A phenylalanine projecting from a helix, with leucines and a methionine close by, marked the middle of the site on the target, a sigma-70 family RNA polymerase sigma factor from Bacteroidaceae. An asparagine-rich loop bordered this hydrophobic patch. The binder was a nanobody.

Target sequence: MTDHTLLHRLHEGDAEAFSILYDQYSGKLYSFILKISNNNQYLAEDITQNVFLRVWEMHHEIDVNKSFQSFLSTMAKNMLLNHFKHQMVEFLYQENLASRPMASNSV

Starting nanobody: QVKLQESGGGLVQPGGSLRLSCASSVPISSFNVMGWYRQAPGKQRELVAGIILGEVIVYADSVKGRFTISRDDAKNTVFLQMNSLTTEDTAVYYCNAQTEIRSSEYDYWGQGTQVTVSS

Here is the predicted structure of the unmutated complex.
Amino acid sequence: MTDHTLLHRLHEGDAEAFSILYDQYSGKLYSFILKISNNNQYLAEDITQNVFLRVWEMHHEIDVNKSFQSFLSTMAKNMLLNHFKHQMVEFLYQENLASRPMASNSV
Amino acid sequence: QVKLQESGGGLVQPGGSLRLSCASSVPISSFNVMGWYRQAPGKQRELVAGIILGEVIVYADSVKGRFTISRDDAKNTVFLQMNSLTTEDTAVYYCNAQTEIRSSEYDYWGQGTQVTVSS
Repeated sequence: MTDHTLLHRLHEGDAEAFSILYDQYSGKLYSFILKISNNNQYLAEDITQNVFLRVWEMHHEIDVNKSFQSFLSTMAKNMLLNHFKHQMVEFLYQENLASRPMASNSV
Repeated sequence: QVKLQESGGGLVQPGGSLRLSCASSVPISSFNVMGWYRQAPGKQRELVAGIILGEVIVYADSVKGRFTISRDDAKNTVFLQMNSLTTEDTAVYYCNAQTEIRSSEYDYWGQGTQVTVSS
């Protein structure tokens, strides 16, 4: 079954097509996120799930004529970057509230 | 154990420049995030600049256009070039690095380097 046919079915709200596309692409997307996140397994799992959740939410807007792999990878990269962008300041909030010593380590 | 060492702070007149360095005891390619923070007297520590995944750069609005963060992987060092300094930039500047955010049992800080901008 071609990607174009599956993407057209997804655009129409076909849950079976979504499941087939998930099975086809989720492992590749996970591996992509691992590669760009320096092997962060938690983020790779979390972002993979959130990308496919977003794909289902916006299924009516999927461009059936464009690379689905590129679409997924771009969305995943944006989610990963936003995650680290927030983390750059979120730990400061916790650090300041706790008034704890610098270089707090946890396992 | 990861160690971060800042250098390059000092006393400088308004309008002057300084270049801060943060040397890492391990390859900086192993960090997801590296950055510079500062804490002025009576203020909370704040982000100045950061590099995410070795690629995406973020600046605080107050330093955009005046400060430049960069890295040299061969030297395991991150730099902060500070130009057009004002008295508002007076603070202790800290280097920070993080290896894994979710299992982020490890975030590392340097000891800090004082930057004083005074006429």

All structures and effects on binding were computed from predicted interfaces, and none was measured. Numbering ran sequentially along each chain, without an antibody scheme.

At the start, that phenylalanine, target F84, was surrounded by binder N32 and V33 in CDR1, I52 and L53 in CDR2, and I101 in CDR3. The nanobody's framework covered target M88, F91 and L92, and binder E55 formed a salt bridge with target K77. Each round mutated the baseline, the best design up to that point.

Round 1 changed S to G at position 30 in CDR1 and Y to E at position 106 in CDR3. The serine's backbone had hydrogen-bonded to target N38, while the tyrosine had no steady partner. The variant was expected to bind about as well as the baseline and was not kept. The pose shifted, but glycine retained the bond, which needed no side chain.

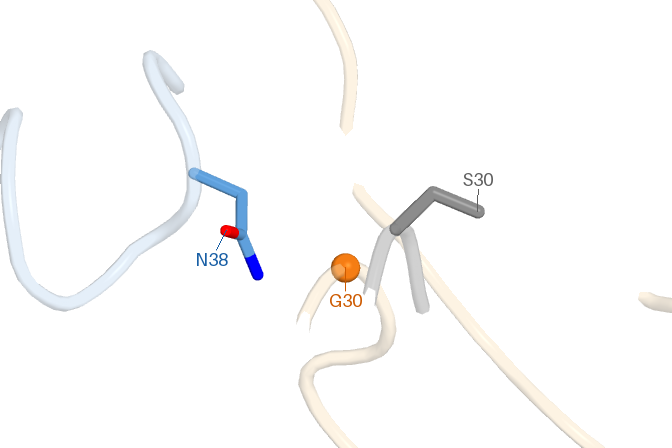
S to G at position 30 beside target N38, with the old side chain gray, the new residue orange and the target's residues blue. In every panel, a dashed line is a polar contact in that particular model; the description keeps to bonds found in a majority of the models.

Round 2 tried S to R at position 103, where the CDR3 serine made no lasting contact. Predicted binding was essentially unchanged, and the baseline stayed. The arginine only grazed target Y42, probably too lightly to matter.

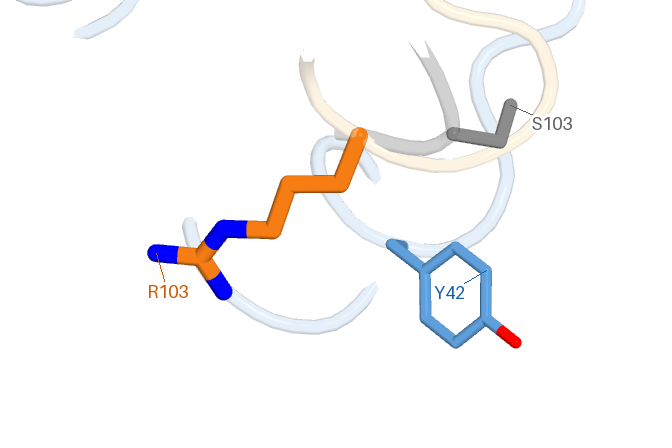
S to R at position 103, shown with target Y42.

Round 3 combined N to I at position 32, N to F at position 96 and I to N at position 101. Binder N32 had bonded to the backbone of target S37 and leaned on F84, and binder I101 had covered target H83, F84 and Q87. The binder's N96, in CDR3, had no regular contact. A weaker binder was expected, and no reliable pose emerged. Losing a polar anchor and some hydrophobic cover could both have contributed.

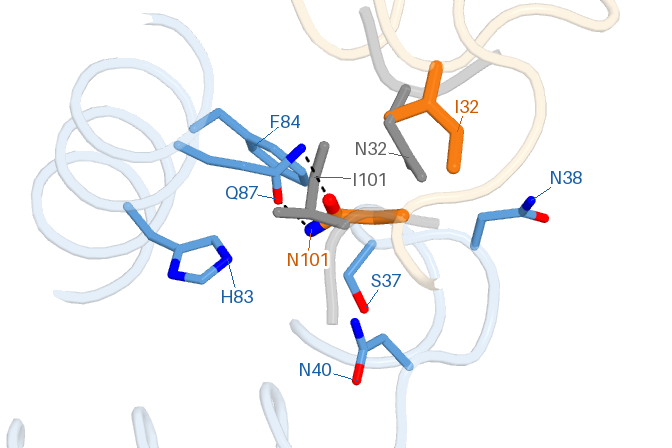
I to N at position 101 and N to I at position 32, near target S37, H83, F84 and Q87.

Round 4 made two CDR3 mutations, Q to A at position 98 and E to F at position 105. The glutamine had brushed target Q87 and F91, and the glutamate had no steady partner. This variant was expected to be a weaker binder and could not be placed with confidence. Such faint original contacts did not explain the loss.

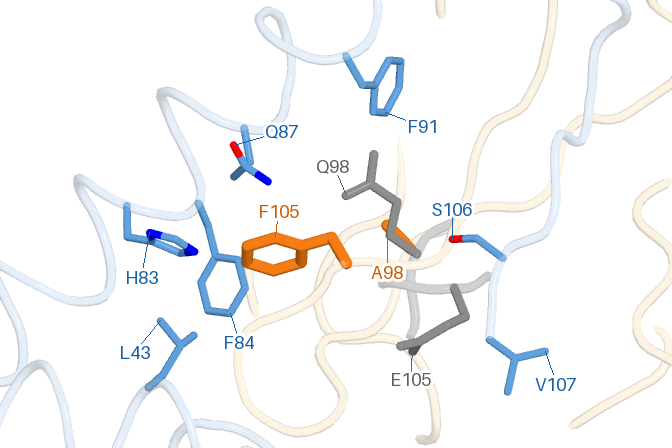
An overlay of E to F at position 105 and Q to A at position 98, with target H83, F84, Q87 and F91.

Round 5 introduced S to R at position 29, L to F at position 53 and E to Y at position 100. The leucine had rested against target L80 and F84, while the serine and glutamate just reached target N38 and N40, respectively. The prediction was a weaker binder with no settled pose. All three side chains grew, so crowding was one possible cause.

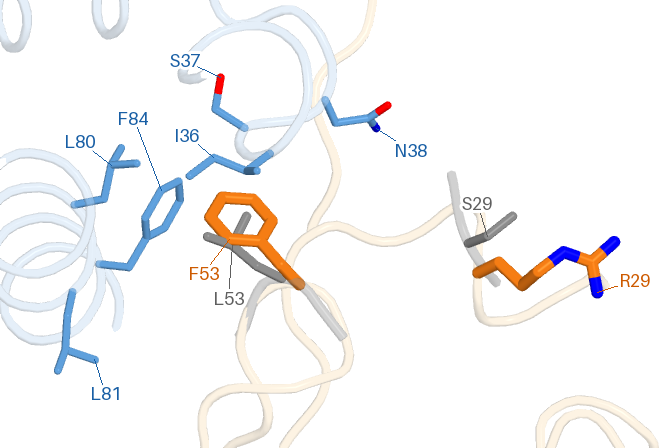
L to F at position 53 and S to R at position 29, among target N38, L80, L81 and F84.

Round 6 brought S to Q at position 30, L to G at position 53 and E to Q at position 105. Of the old side chains, only the leucine had a steady contact, with target L80 and F84; the serine held target N38 through its backbone. Binding was expected to weaken, and the pose was uncertain. Glycine would have left hydrophobic surface uncovered, though its effect was not isolated.

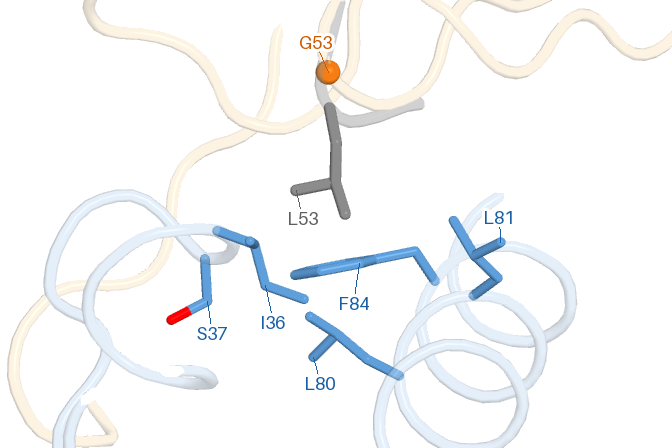
L to G at position 53 in an overlay with target I36, L80, L81 and F84.

Round 7 paired L to Y at position 53, the contact with target L80 and F84, and N to D at position 96, which had no stable partner. The pair was expected to make a weaker binder, so the starting design remained the baseline. No dependable pose was found. Either a bulky ring with a polar tip among leucines or the added charge might have been responsible.

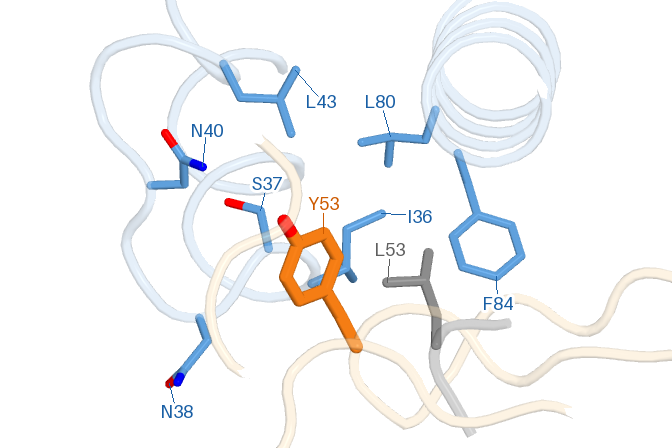
L to Y at position 53, with target I36, S37, L80 and F84.

Round 8 changed E to S at position 100 and R to G at position 102, both in CDR3. The glutamate had skimmed target N40, and the arginine had lain against target Y42 and hydrogen-bonded to it. The result was expected to be a stronger binder and became the baseline. In a shifted pose, binder S100 and E105 both hydrogen-bonded to target N40, and G102 sat lightly against that loop. Binder L53 gained target L81, while binder I101 left target F84 and Q87. Smaller residues may have let CDR3 settle nearer the loop, outweighing the lost arginine bond.

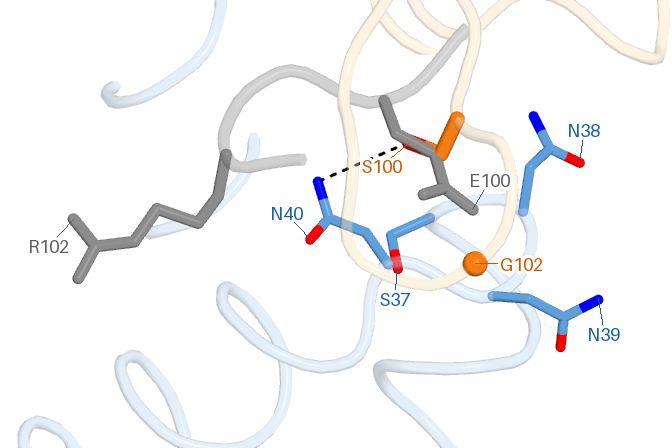
R to G at position 102 and E to S at position 100, overlaid beside target S37, N38, N39 and N40.

Round 9 applied S to P at position 30, E to D at position 55 and S to R at position 103. In that order, the old residues had supplied a backbone bond to target N38, the salt bridge to target K77 and glancing contact with target N40, Q41 and Y42. A much stronger binder was expected, and all three mutations were carried forward. Proline and aspartate preserved their predecessors' bonds, and the arginine now lay against target Y42. Framework R45 gained a salt bridge to target E95 and a backbone bond to target N96, although binder E105 let go of target N40. Proline may have stiffened CDR1, and the shorter acid may have adjusted the fit. The arginine alone had made no difference on the starting design, so no single mutation could take the credit.

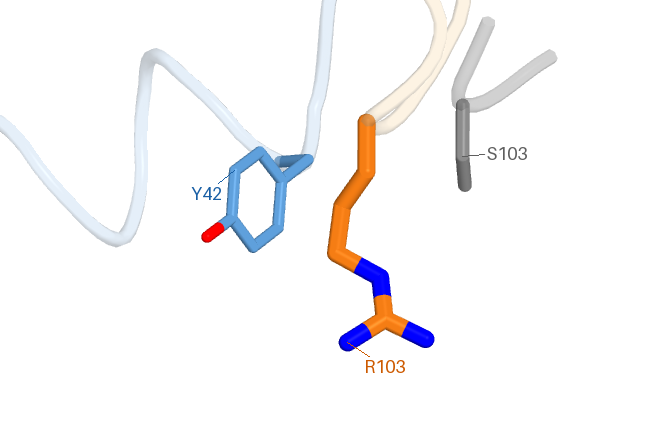
An overlay of S to R at position 103 next to target Y42.

Round 10 tested V to W at position 56, Q to Y at position 98 and G to V at position 102. The CDR2 valine had touched target L81. By now the glutamine bonded to target Q87 and lay against M88 and F91, and the glycine's backbone bonded to target N40. The variant was expected to be a far weaker binder and had no trustworthy pose. Larger side chains probably fitted poorly at one or more of these contacts.

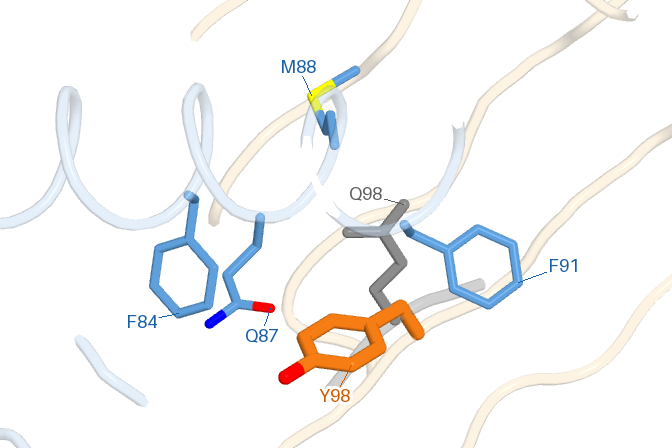
Q to Y at position 98, with target F84, Q87, M88 and F91.

Round 11 made P to L at position 30, L to I at position 53 and D to V at position 107. The proline's backbone had held target N38, the leucine had covered target L80, L81 and F84, and the CDR3 aspartate had met target F91. Predicted binding fell sharply. Yet those contacts all survived, and the isoleucine also reached target I36. Binder R45 lost its salt bridge to target E95 and binder E105 left target F91, suggesting a cost away from the mutated residues.

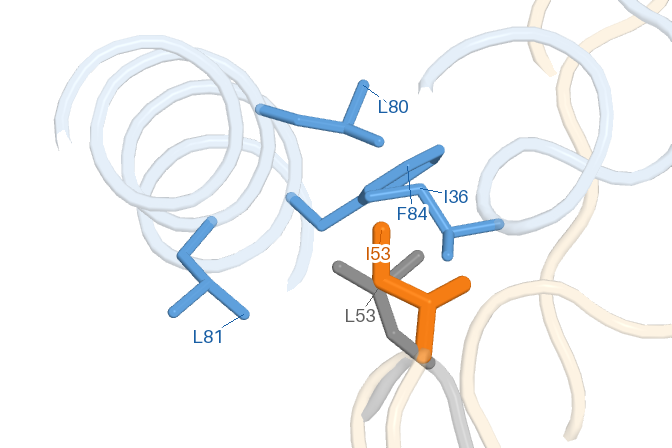
L to I at position 53 among target I36, L80, L81 and F84.

Round 12 combined N to S at position 32, L to I at position 53 and E to Y at position 105. The asparagine had bonded to the backbone of target S37 and touched F84, and the leucine had sat on target L80, L81 and F84. The glutamate had bonded to target H83 while touching Q87 and F91. A far weaker binder was expected. Isoleucine and tyrosine kept the old contacts, but the shorter serine missed target S37, and binder S100 came off target F84. The missing bond was a plausible cause, as was the isoleucine's different branching, shared with the previous round.

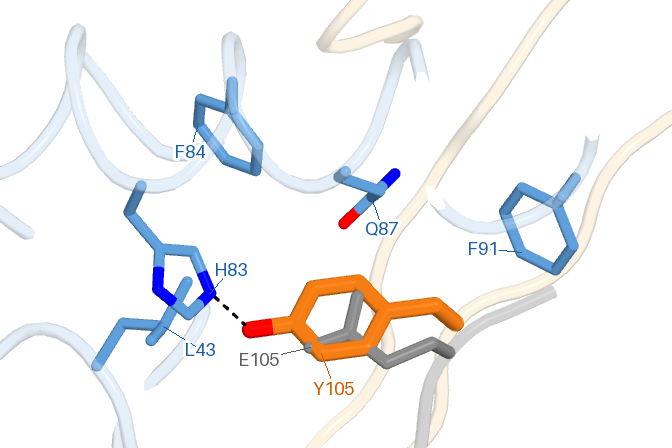
E to Y at position 105, shown with target H83, Q87 and F91.

Round 13 introduced L to R at position 53, T to V at position 99 and G to I at position 102. The leucine had occupied the patch around target L80, the threonine had grazed target Q87, and the glycine's backbone had held target N40. This design was expected to bind much more weakly, and its placement was unresolved. Charge on a hydrophobic patch and a branched residue replacing flexible glycine were both likely liabilities.

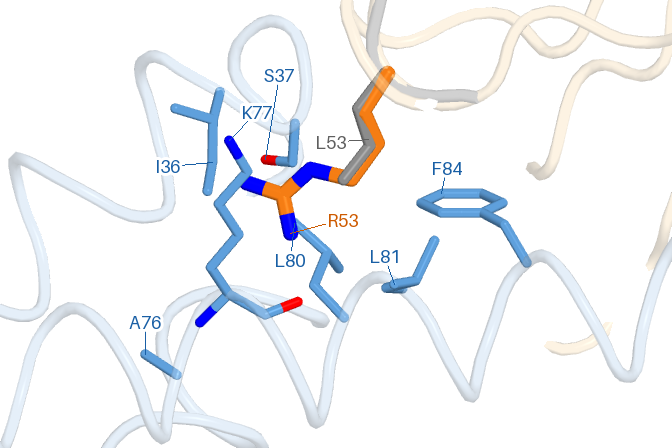
L to R at position 53, overlaid with target K77, L80, L81 and F84.

Round 14 changed R to A at position 103 and D to G at position 107, whose side chains had rested on target Y42 and F91, respectively. The expectation was a much weaker binder. Neither replacement kept a steady contact, and the bridge from binder R45 to target E95 disappeared. New contacts elsewhere with target M88 and F91 apparently did not compensate.

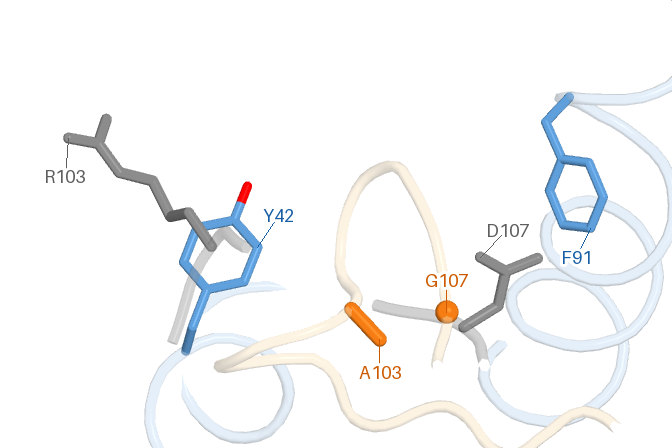
D to G at position 107 and R to A at position 103, with target Y42 and F91.

Round 15 tried S to Q at position 100 alone. The serine had touched target F84, hydrogen-bonded to target Q87 and held target N40 through its backbone. Glutamine was expected to give a stronger binder, and this became the baseline. It kept the contacts with target N40 and F84, reached target L43, and bonded to target H83 in place of Q87. Its longer, uncharged side chain seemed to cover more nonpolar surface while still finding a partner for its amide.

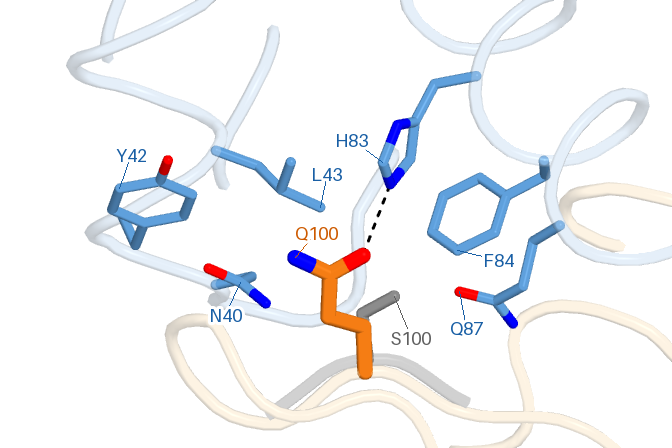
S to Q at position 100 among target N40, L43, H83, F84 and Q87.

Round 16 made V to I at position 33, where the CDR1 valine had sat against target F84 and M88. The variant was expected to be a weaker binder. Isoleucine added target Q87, but the pose moved, parting binder R45 from target E95 and binder Q44 from target N96. One extra carbon at the center apparently displaced the framework at the edge.

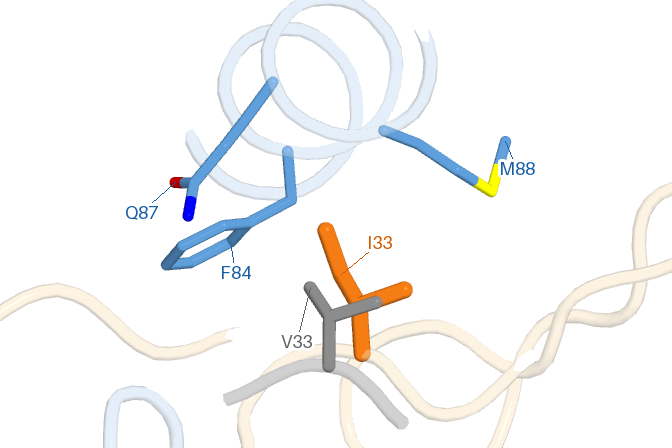
V to I at position 33 beside target F84, Q87 and M88.

Round 17 brought I to T at position 52, D to E at position 55 and Y to W at position 106. The isoleucine had spanned target L81, K85 and M88, the aspartate had paired with target K77, and the tyrosine had brushed target Q87 and F91. Much weaker binding was predicted, without a credible pose. Glutamate had made the salt bridge in earlier designs, so the smaller, more polar threonine or the bulkier tryptophan seemed likelier causes, though none was tested separately.

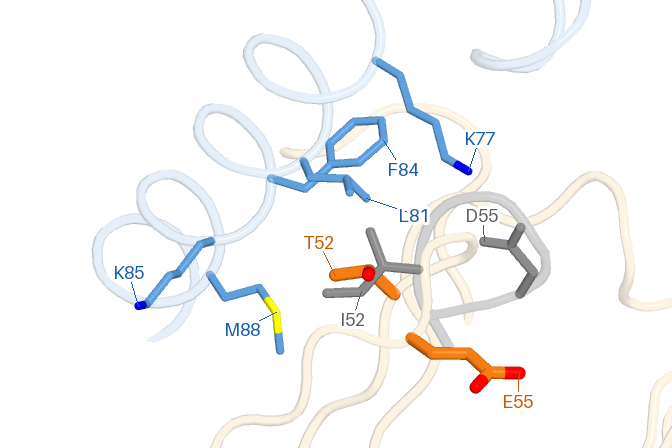
I to T at position 52 and D to E at position 55, with target K77, L81, K85 and M88.

Round 18 changed only Y to D at position 106, replacing the ring that lightly touched target Q87 and F91. A far weaker binder was expected, and the complex could not be modelled reliably. The slight contacts did not account for this. Since glutamate had been tolerated here in round 1, the remodelled CDR3 may have come to depend on the tyrosine, or aspartate may have distorted the loop.

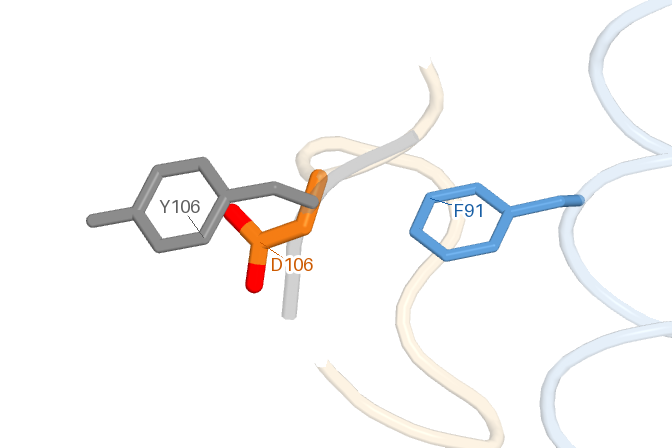
Y to D at position 106 in an overlay with target F91.

Round 19 paired I to E at position 52 with D to L at position 107. The isoleucine had lain across target L81, K85 and M88, and the aspartate against target F91. The pair was expected to yield a much weaker binder, and no clear pose resulted. Burying a carboxylate beside leucine and methionine was a likely penalty despite the nearby lysine, but the second mutation could also have contributed.

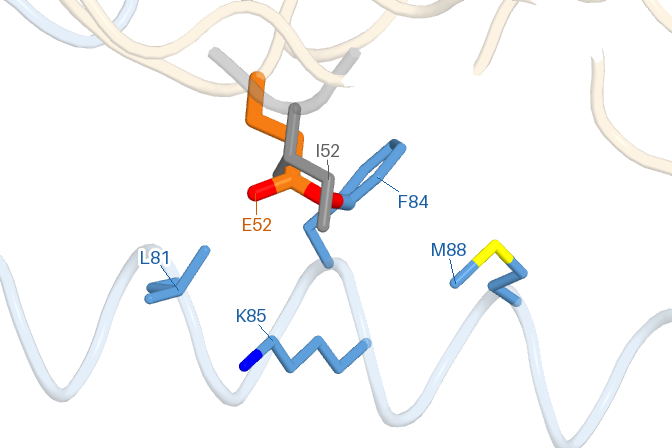
I to E at position 52, with target L81, F84, K85 and M88.

The best design came from round 15 and was expected to be a far stronger binder than the start. It carried P30, D55, Q100, G102 and R103.

Final nanobody: QVKLQESGGGLVQPGGSLRLSCASSVPISPFNVMGWYRQAPGKQRELVAGIILGDVIVYADSVKGRFTISRDDAKNTVFLQMNSLTTEDTAVYYCNAQTQIGRSEYDYWGQGTQVTVSS

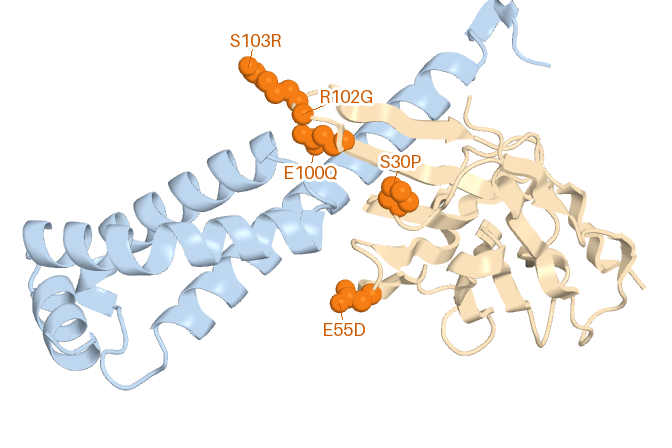
The whole final complex, with the target pale blue, the binder pale orange and the side chains that differ from the start as orange spheres.

Overall, the predictions favored compact aliphatic side chains over target L80, L81, F84 and M88, supplied by binder V33, I52, L53 and V56. Along the target's S37 to N40 stretch they favored hydrogen bonds, from binder N32 and the backbones of P30, Q100 and G102. In CDR3, the preferred design had glutamines at 98 and 100 reaching target Q87 and H83, an arginine at 103 on target Y42, and E105 and D107 against target F91. Salt bridges flanked the patch, from binder D55 to target K77 and from binder R45 to target E95.

The clearest things to avoid, each tested alone, were isoleucine at binder position 33 and aspartate at 106. With less certainty, because the mutations came in groups, the predictions disfavored polar or charged residues at 52, any tested replacement at 32 or 53, and bulk at 56 or 102. They also disfavored variants that gained local contacts while losing the framework's salt bridge to target E95.